User: A tryptophan sits on a helix of this Lsr2-like protein from Actinomycetota, beside a hydrophobic patch edged with acidic residues. What suits a minibinder there?

Target: MVQKTQVILVDDIDGSEADETVTFALDGVSYEIDLTSAHASELRDAFATWIGHARKQGGGRGAGRAPGGGARRGRTDREQLAKIREWARENGYQVSDRGRIPGNVLEAFQAAH

Starting binder: SREKKQLEFIYKVFFKVHEREVKKNPGKKRKIKRNFKRALKSFERIAGRLMRFAKRLSKKYLKKFDKVIANS

The predicted pose of the binder on its target:
């Protein structure tokens, strides 16, 4: 018998197949959740309603962290994206080493998984 | 109302994230519960006119979380 391992994103709300990972933070605690596109949109809308007046932190507000340390959140995203890019190259897709993953590649990744 | 649905969705999201963390790290379940409670208090503070509704949600989801802890 052959065992086959697959990585499937599962919507953390309902257990269906997820479309994306949403990251956010509250009071210095970082979170990730895997969601369908519908749930991700719902979450972003809810955040806009309840936190829409918040000042957005950008441009090195984590200055007490080295670029490597301050990229902790970015590193997690890049590791996830690198996994998708590696899969895409193994499956014959043209992807860059940086920037956004093409939508057709993301759809193929989701269909295979 | 839409605001109530959105607030409850935020509660559900935070519950699911912390539930997952307990399952991944059962030895840290007390710390994870403290973080969850802190987040719920933050939501109660921003609930405004829905503060009583938010407090009911906090009770509901802490009760659910205690079951997660008991089963971990």
């Amino acid at each position: 018998m052959v065992q086959k391992t697959q990585v499937i994103l599962v919507d953390d709300i309902d257990g269906s197949e997820a479309d994306e990972t949403v990251t956010f933070a509250l009071d210095g605690v970082s979170y990730e959740i895997d969601l369908t596109s519908a749930h991700a949109s719902e979450l972003r809308d809810a955040f806009a309603t309840w936190i829409g007046h918040a000042r957005k932190q950008g441009g090195g507000r984590g200055a007490g962290r080295a670029p490597g340390g301050g990229a902790r959140r970015g590193r997690t995203d890049r590791e996830q994206l690198a996994k998708i890019r590696e899969w895409a190259r193994e499956n014959g897709y043209q992807v860059s080493d940086r920037g956004r993953i093409p939508g057709n590649v993301l759809e193929a990744f989701q269909a295979a998984h | 109302s839409r605001e109530k649905k959105q607030l409850e969705f935020i509660y559900k999201v935070f519950f699911k994230v912390h539930e997952r963390e307990v399952k991944k790290n059962p030895g840290k379940k007390r710390k994870i519960k403290r973080n969850f409670k802190r987040a719920l208090k933050s939501f109660e503070r921003i609930a405004g006119r829905l503060m009583r509704f938010a407090k009911r949600l906090s009770k509901k989801y802490l009760k659910k979380f205690d079951k997660v802890i008991a089963n971990s």

Model: Every structure and binding effect discussed here is a computed prediction rather than a measurement. Each step mutates the best binder so far, called the reference, and is compared with it.

User: What do Arg20→Lys and Phe43→Met do?

Model: Arg20 pairs with target Asp12 and hydrogen-bonds to the Glu32 backbone; Phe43 touches target Leu26. The variant comes out ahead in the prediction and becomes the reference. Lys20 bridges target Asp12 and Asp34, binder Arg45 gains target Asp27, and Met43 has no stable partner. Better charge pairing may be responsible.

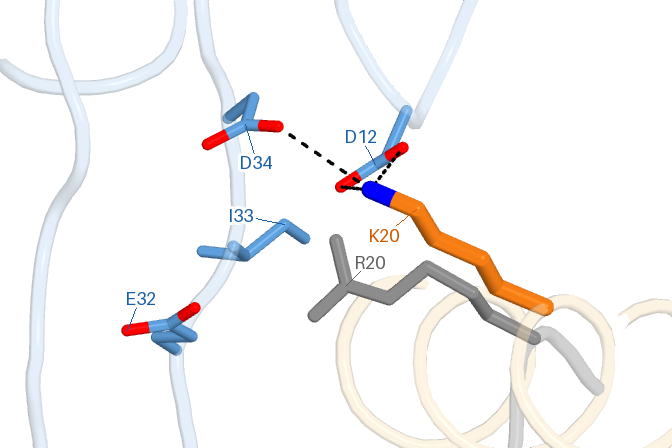
Arg20→Lys, old side chain gray and new orange, with target Asp12, Glu32 and Asp34 in blue. In every panel, a dashed line is a polar contact in that particular model; the description keeps to bonds found in a majority of the models.

User: And Phe14→Ile with His18→Leu?

Model: Both original residues touch target Tyr31, and Phe14 also reaches Phe24 and Leu26. The prediction comes out level, so the reference stays. Ile14 keeps only Phe24 and Leu18 keeps Tyr31, suggesting some tolerance here.

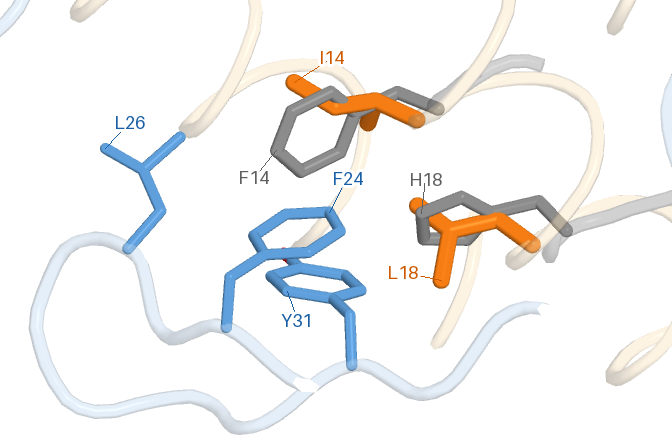
Phe14→Ile and His18→Leu by target Phe24, Leu26 and Tyr31.

User: What about Gln6→Met, Phe9→Leu, Ile10→Leu and Arg45→Lys?

Model: Gln6, Phe9 and Ile10 line the target's helical stretch from His39 to Trp50, while Arg45 pairs with its Asp27. This set comes out far behind in the prediction. No reliable pose emerges, and no single mutation can be blamed.

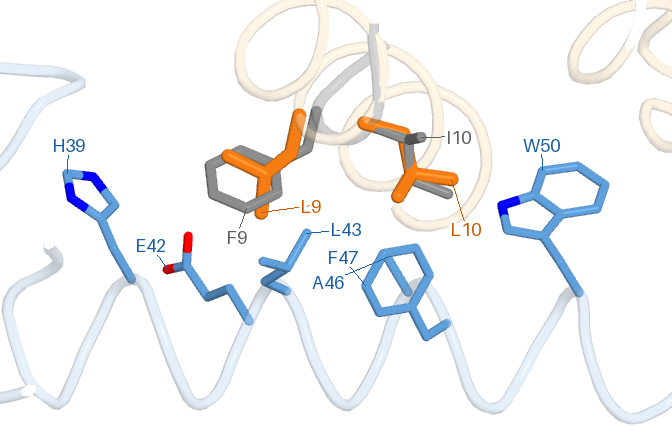
Phe9→Leu and Ile10→Leu by target His39, Leu43, Phe47 and Trp50.

User: Ile10→Phe and Phe14→Tyr?

Model: Ile10 rests on target Ala46, Phe47 and Trp50, and Phe14 on Phe24, Leu26 and Tyr31. In the prediction, the pair comes out behind. Those contacts persist and Phe10 adds target Leu43, so crowding or a buried hydroxyl may be the cost.

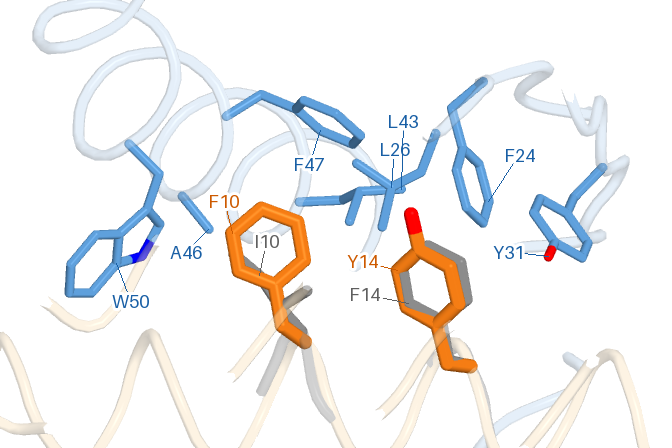
Ile10→Phe and Phe14→Tyr by target Phe24, Tyr31, Phe47 and Trp50.

User: How do Phe9→Lys and Ser42→Lys fare?

Model: Phe9 covers target His39, Glu42 and Leu43; Ser42 touches target Leu26 and hydrogen-bonds to Asp27. The lysines come out far behind in the prediction. The binder cannot be placed confidently, perhaps because both an aromatic contact and a short hydrogen-bonding side chain are gone.

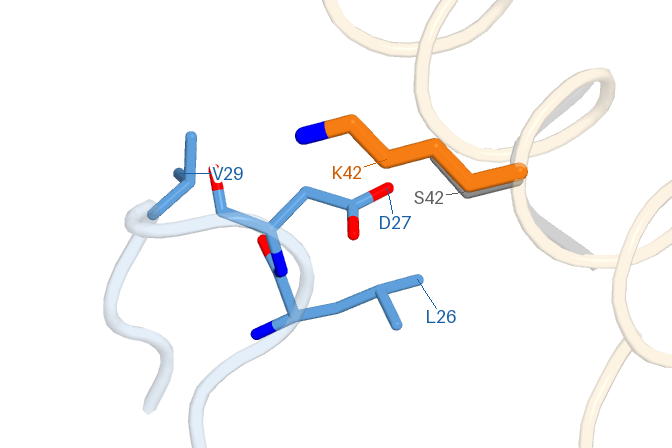
Ser42→Lys, overlaid on the earlier pose, by target Leu26, Asp27 and Val29.

User: Leu7→Lys with Phe14→Glu?

Model: Leu7 leans on target Trp50, and Phe14 on target Phe24, Leu26 and Tyr31. The predicted result is far behind. Lys7 only grazes Trp50, Glu14 loses Leu26, and binder Gln6 loses its hydrogen bond to target Thr49. Charges probably suit these oily surfaces poorly.

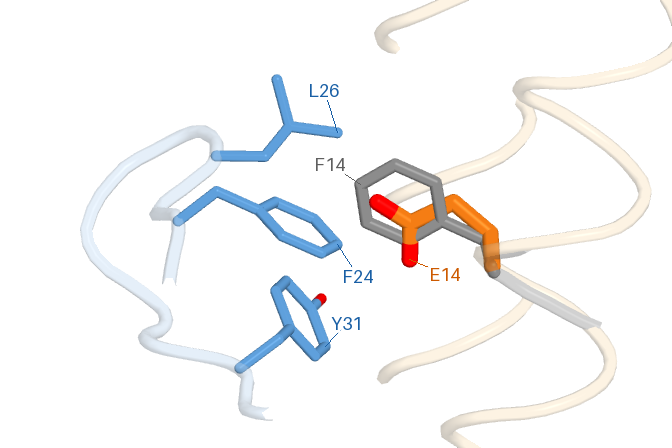
Phe14→Glu by target Phe24, Leu26 and Tyr31.

User: What happens with Glu3→Leu and Arg45→Ser?

Model: Glu3 touches target Trp50, and Arg45 pairs with target Asp27. This step comes out even in the prediction and is not kept. Leu3 brushes target Thr49 and Trp50, while Ser45 gives up the salt bridge, which seems dispensable.

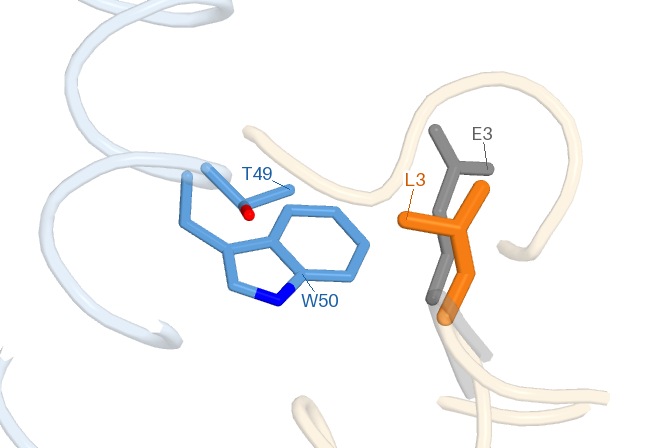
Glu3→Leu by target Thr49 and Trp50.

User: Phe9→Gln and Ile10→Leu?

Model: Phe9 meets target His39, Glu42 and Leu43; Ile10 meets target Ala46, Phe47 and Trp50. The prediction puts the variant behind. Leu10 retains its partners, but Gln9 only hydrogen-bonds to Glu42, plausibly a poor trade for the ring's packing.

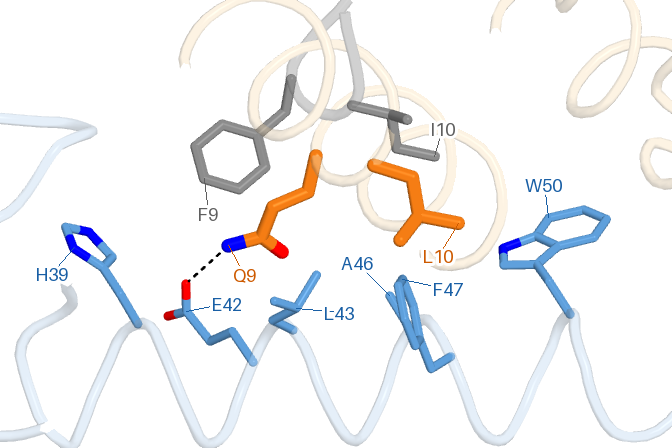
Phe9→Gln and Ile10→Leu by target Glu42, Leu43, Phe47 and Trp50.

User: And Lys12→Glu with His18→Trp?

Model: Lys12 lies against target Ile13, and His18 against target Tyr31. These mutations come out behind in the prediction. Trp18 keeps Tyr31, but Glu12 hardly reaches Ile13 and may be repelled by target Asp12 nearby.

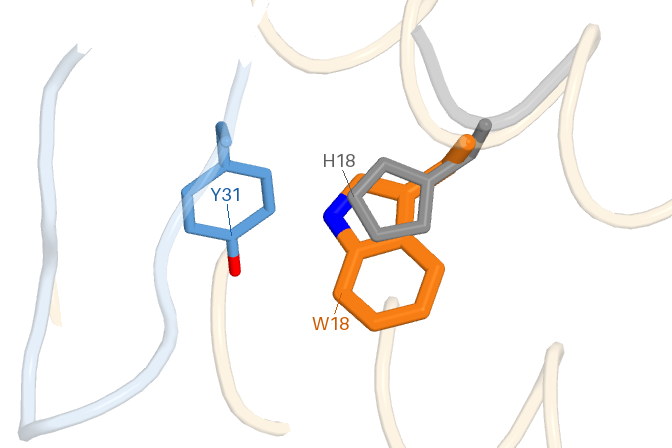
His18→Trp by target Tyr31.

User: Leu7→Phe and Arg45→Asn?

Model: Leu7 contacts target Trp50, and Arg45 target Asp27. The outcome is level in the prediction, leaving the reference unchanged. Phe7 still covers Trp50 and Asn45 has no lasting contact, again suggesting that the salt bridge is optional.

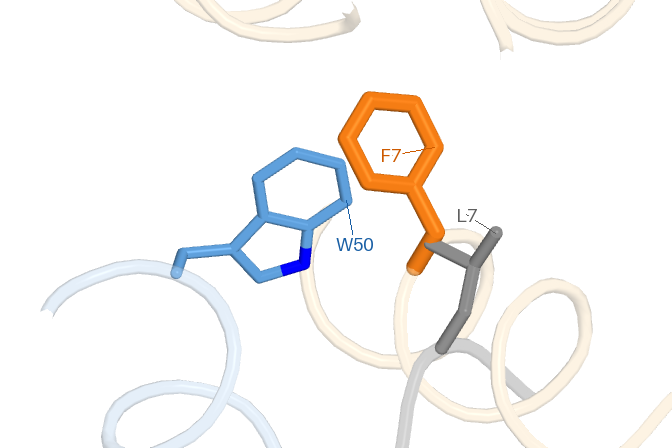
Leu7→Phe by target Trp50.

User: What of His18→Ser with Leu50→His?

Model: His18 touches target Tyr31, and binder Leu50 touches target Trp50. This pair comes out ahead in the prediction and is carried forward. His50 stays on Trp50, Ser18 lets go, and binder Asn35 gains target Val29. The smaller serine may let the binder's second helix approach, though neither mutation is tested alone.

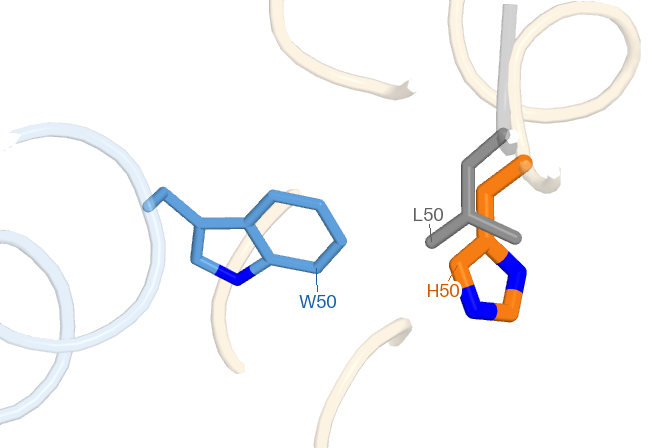
Leu50→His by target Trp50.

User: Phe14→Leu and Met43→Phe?

Model: Phe14 spans target Phe24, Leu26 and Tyr31, while Met43 skims target Ile51. The step comes out behind in the prediction. Phe43 reaches target Phe47, but Leu14 holds only Phe24, possibly leaving the patch underfilled in this combination.

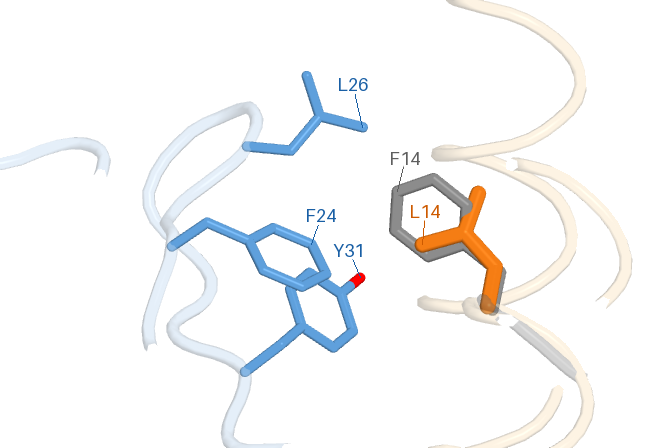
Phe14→Leu by target Phe24, Leu26 and Tyr31.

User: How about Ala39→Phe and His50→Trp?

Model: Ala39 grazes target Leu26 and Tyr31; His50 rests on target Trp50. In the prediction, this comes out far behind. Phe39 meets Leu26 and the two tryptophans touch, so the contacts don't explain the drop; excess bulk is one guess.

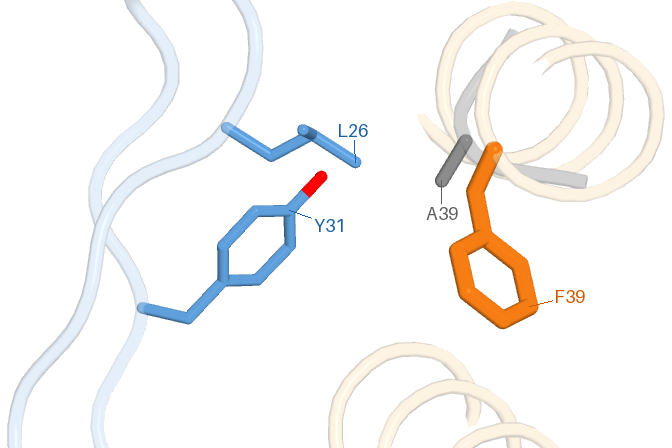
Ala39→Phe by target Leu26 and Tyr31.

User: Lys12→Met with Val17→Met?

Model: Lys12 touches target Ile13, and Val17 target Tyr31 and Ile33. The methionines land far behind in the prediction. They keep those partners and Met17 adds target Phe24, but may crowd the strands, while Met12 removes a positive charge near an acidic loop.

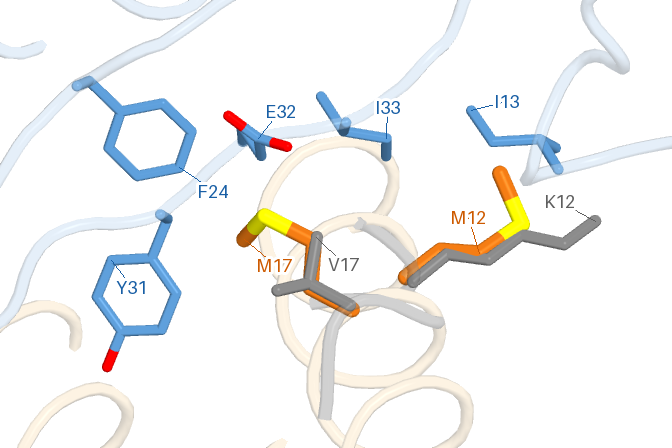
Lys12→Met and Val17→Met by target Ile13, Phe24, Tyr31 and Ile33.

User: Glu3→Leu and Ala39→Ser?

Model: Glu3 sits on target Trp50; Ala39 just reaches target Leu26 and Tyr31. The variant comes out ahead in the prediction, becoming the reference. Leu3 lies against Trp50 and hydrogen-bonds to it through the backbone, while Ser39 hydrogen-bonds to Tyr31. Binder Asn35 gains a backbone bond with Tyr31, and Arg38 and Met43 meet target Val29 and Leu26 respectively. Since Leu3 appears earlier in a level step, serine seems the likelier contributor.

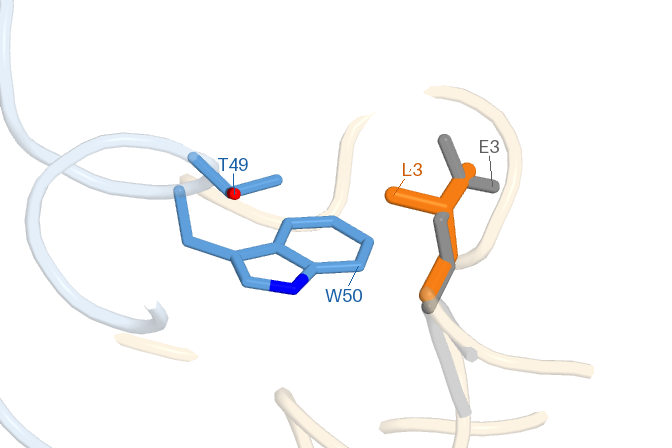
Glu3→Leu by target Thr49 and Trp50.

User: What about Leu7→Ala, Ile10→Ala, Asn35→Gly and Arg38→Asn?

Model: Leu7 and Ile10 share target Trp50, and Asn35 and Arg38 share target Val29, among other contacts. The prediction places this set far behind. The pose shifts, Ala7 keeps Trp50, Ala10 and Gly35 make only glancing contact, and Asn38 disengages. Lost hydrophobic packing probably contributes.

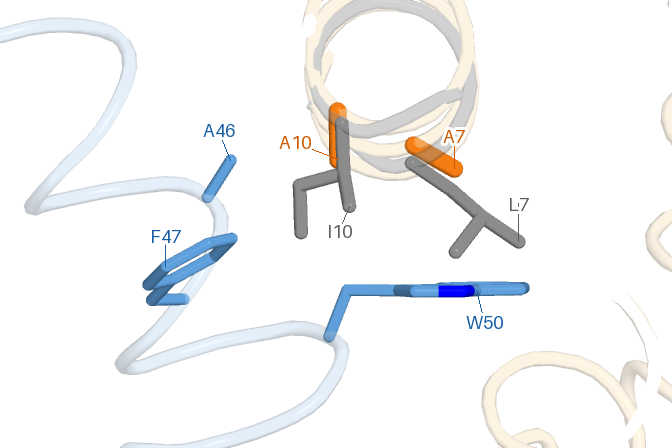
Leu7→Ala and Ile10→Ala by target Ala46, Phe47 and Trp50, with the old binder overlaid on the new pose.

User: Phe14→Leu, Val17→Ala, Asn35→Glu and Lys37→Leu?

Model: Phe14 touches target Phe24, Leu26 and Tyr31; Val17 touches Tyr31, Asn35 Val29 and Tyr31, and Lys37 nothing steadily. Together the mutations come out ahead in the prediction and are kept. Leu14 now holds all the phenylalanine's partners, Ala17 keeps Tyr31, Glu35 keeps only Val29, and Leu37 stays off the interface. Alanine may let Leu14 settle closer, but its effect is not isolated.

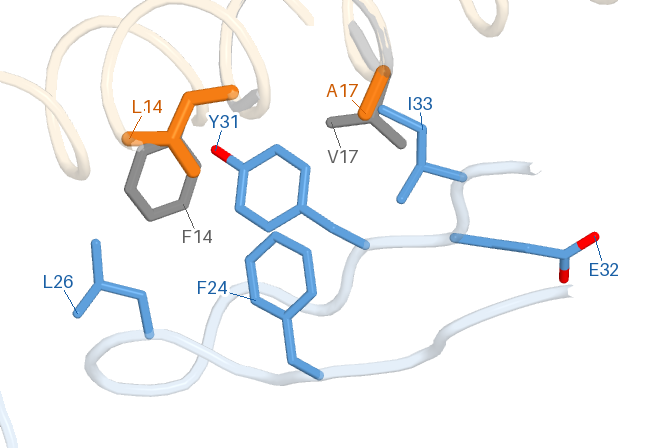
Phe14→Leu and Val17→Ala by target Phe24, Leu26 and Tyr31, with the old binder overlaid on the new pose.

User: And Val13→Ile with Met43→Lys?

Model: Val13 nestles among target Phe24, Ile33 and Leu43; Met43 touches target Leu26. This comes out far behind in the prediction. The new isoleucine adds target Ile13 and Leu35, while Lys43 moves to target Ile51. An overfilled pocket or a charge on a nonpolar surface could be responsible.

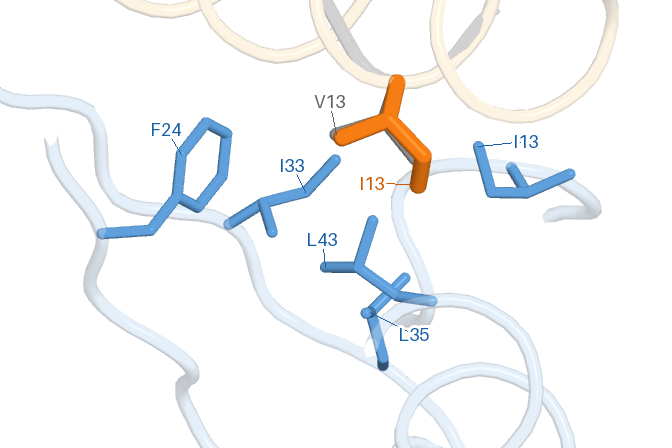
Val13→Ile by target Ile13, Phe24, Ile33, Leu35 and Leu43.

User: Lys20→Asn and Ser42→Lys?

Model: Lys20 bridges target Asp12 and Asp34; Ser42 touches target Leu26 and hydrogen-bonds to Asp27. The pair comes out behind in the prediction. Asn20 only hydrogen-bonds to Asp12, and Lys42 touches both partners without that bond to Asp27, suggesting poorer polar pairing.

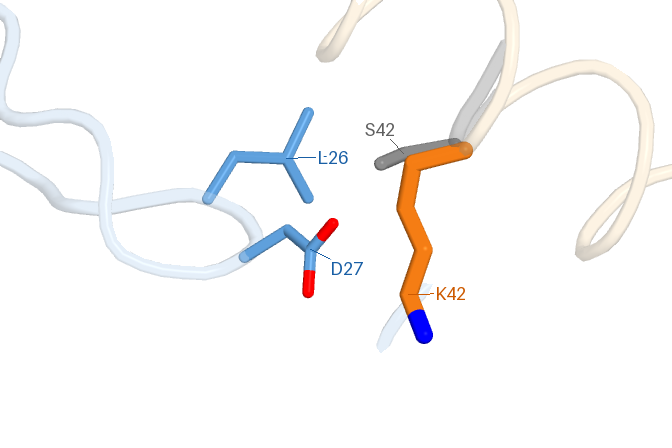
Ser42→Lys by target Leu26 and Asp27.

User: Which design is best overall?

Model: The reference carrying Glu3→Leu, Phe14→Leu, Val17→Ala, His18→Ser, Arg20→Lys, Asn35→Glu, Lys37→Leu, Ala39→Ser, Phe43→Met and Leu50→His. It comes out far ahead of the start in the prediction, with a confidently modelled interface.

Final binder: SRLKKQLEFIYKVLFKASEKEVKKNPGKKRKIKREFLRSLKSMERIAGRHMRFAKRLSKKYLKKFDKVIANS

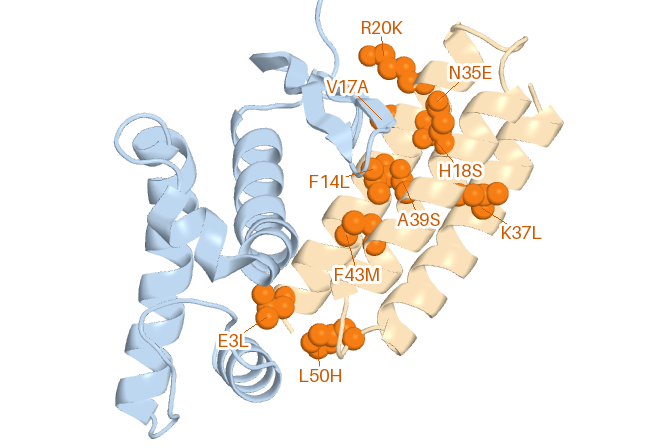
The final complex, target pale blue and binder pale orange, with mutated side chains as orange spheres.

User: So what does this target want from a binder?

Model: The predictions favor a closely fitted hydrophobic face on the binder's first helix, though grouped mutations leave individual roles inferred. Nonpolar Leu3, Leu7 and Ile10 surround target Trp50, aromatic Phe9 covers target Leu43, and compact Val13, Leu14 and Ala17 meet the target's strands.

At the edges, they favor positive Lys20 between target Asp12 and Asp34, Lys12 beside target Ile13, and small hydrogen-bonding Ser39 and Ser42 facing target Tyr31 and Asp27. They disfavor designs with charges at binder positions 7, 9, 14 or 43, extra bulk at 10, 13, 17 or 39, or alanines at 7 and 10. Added contacts alone are a poor guide to predicted binding.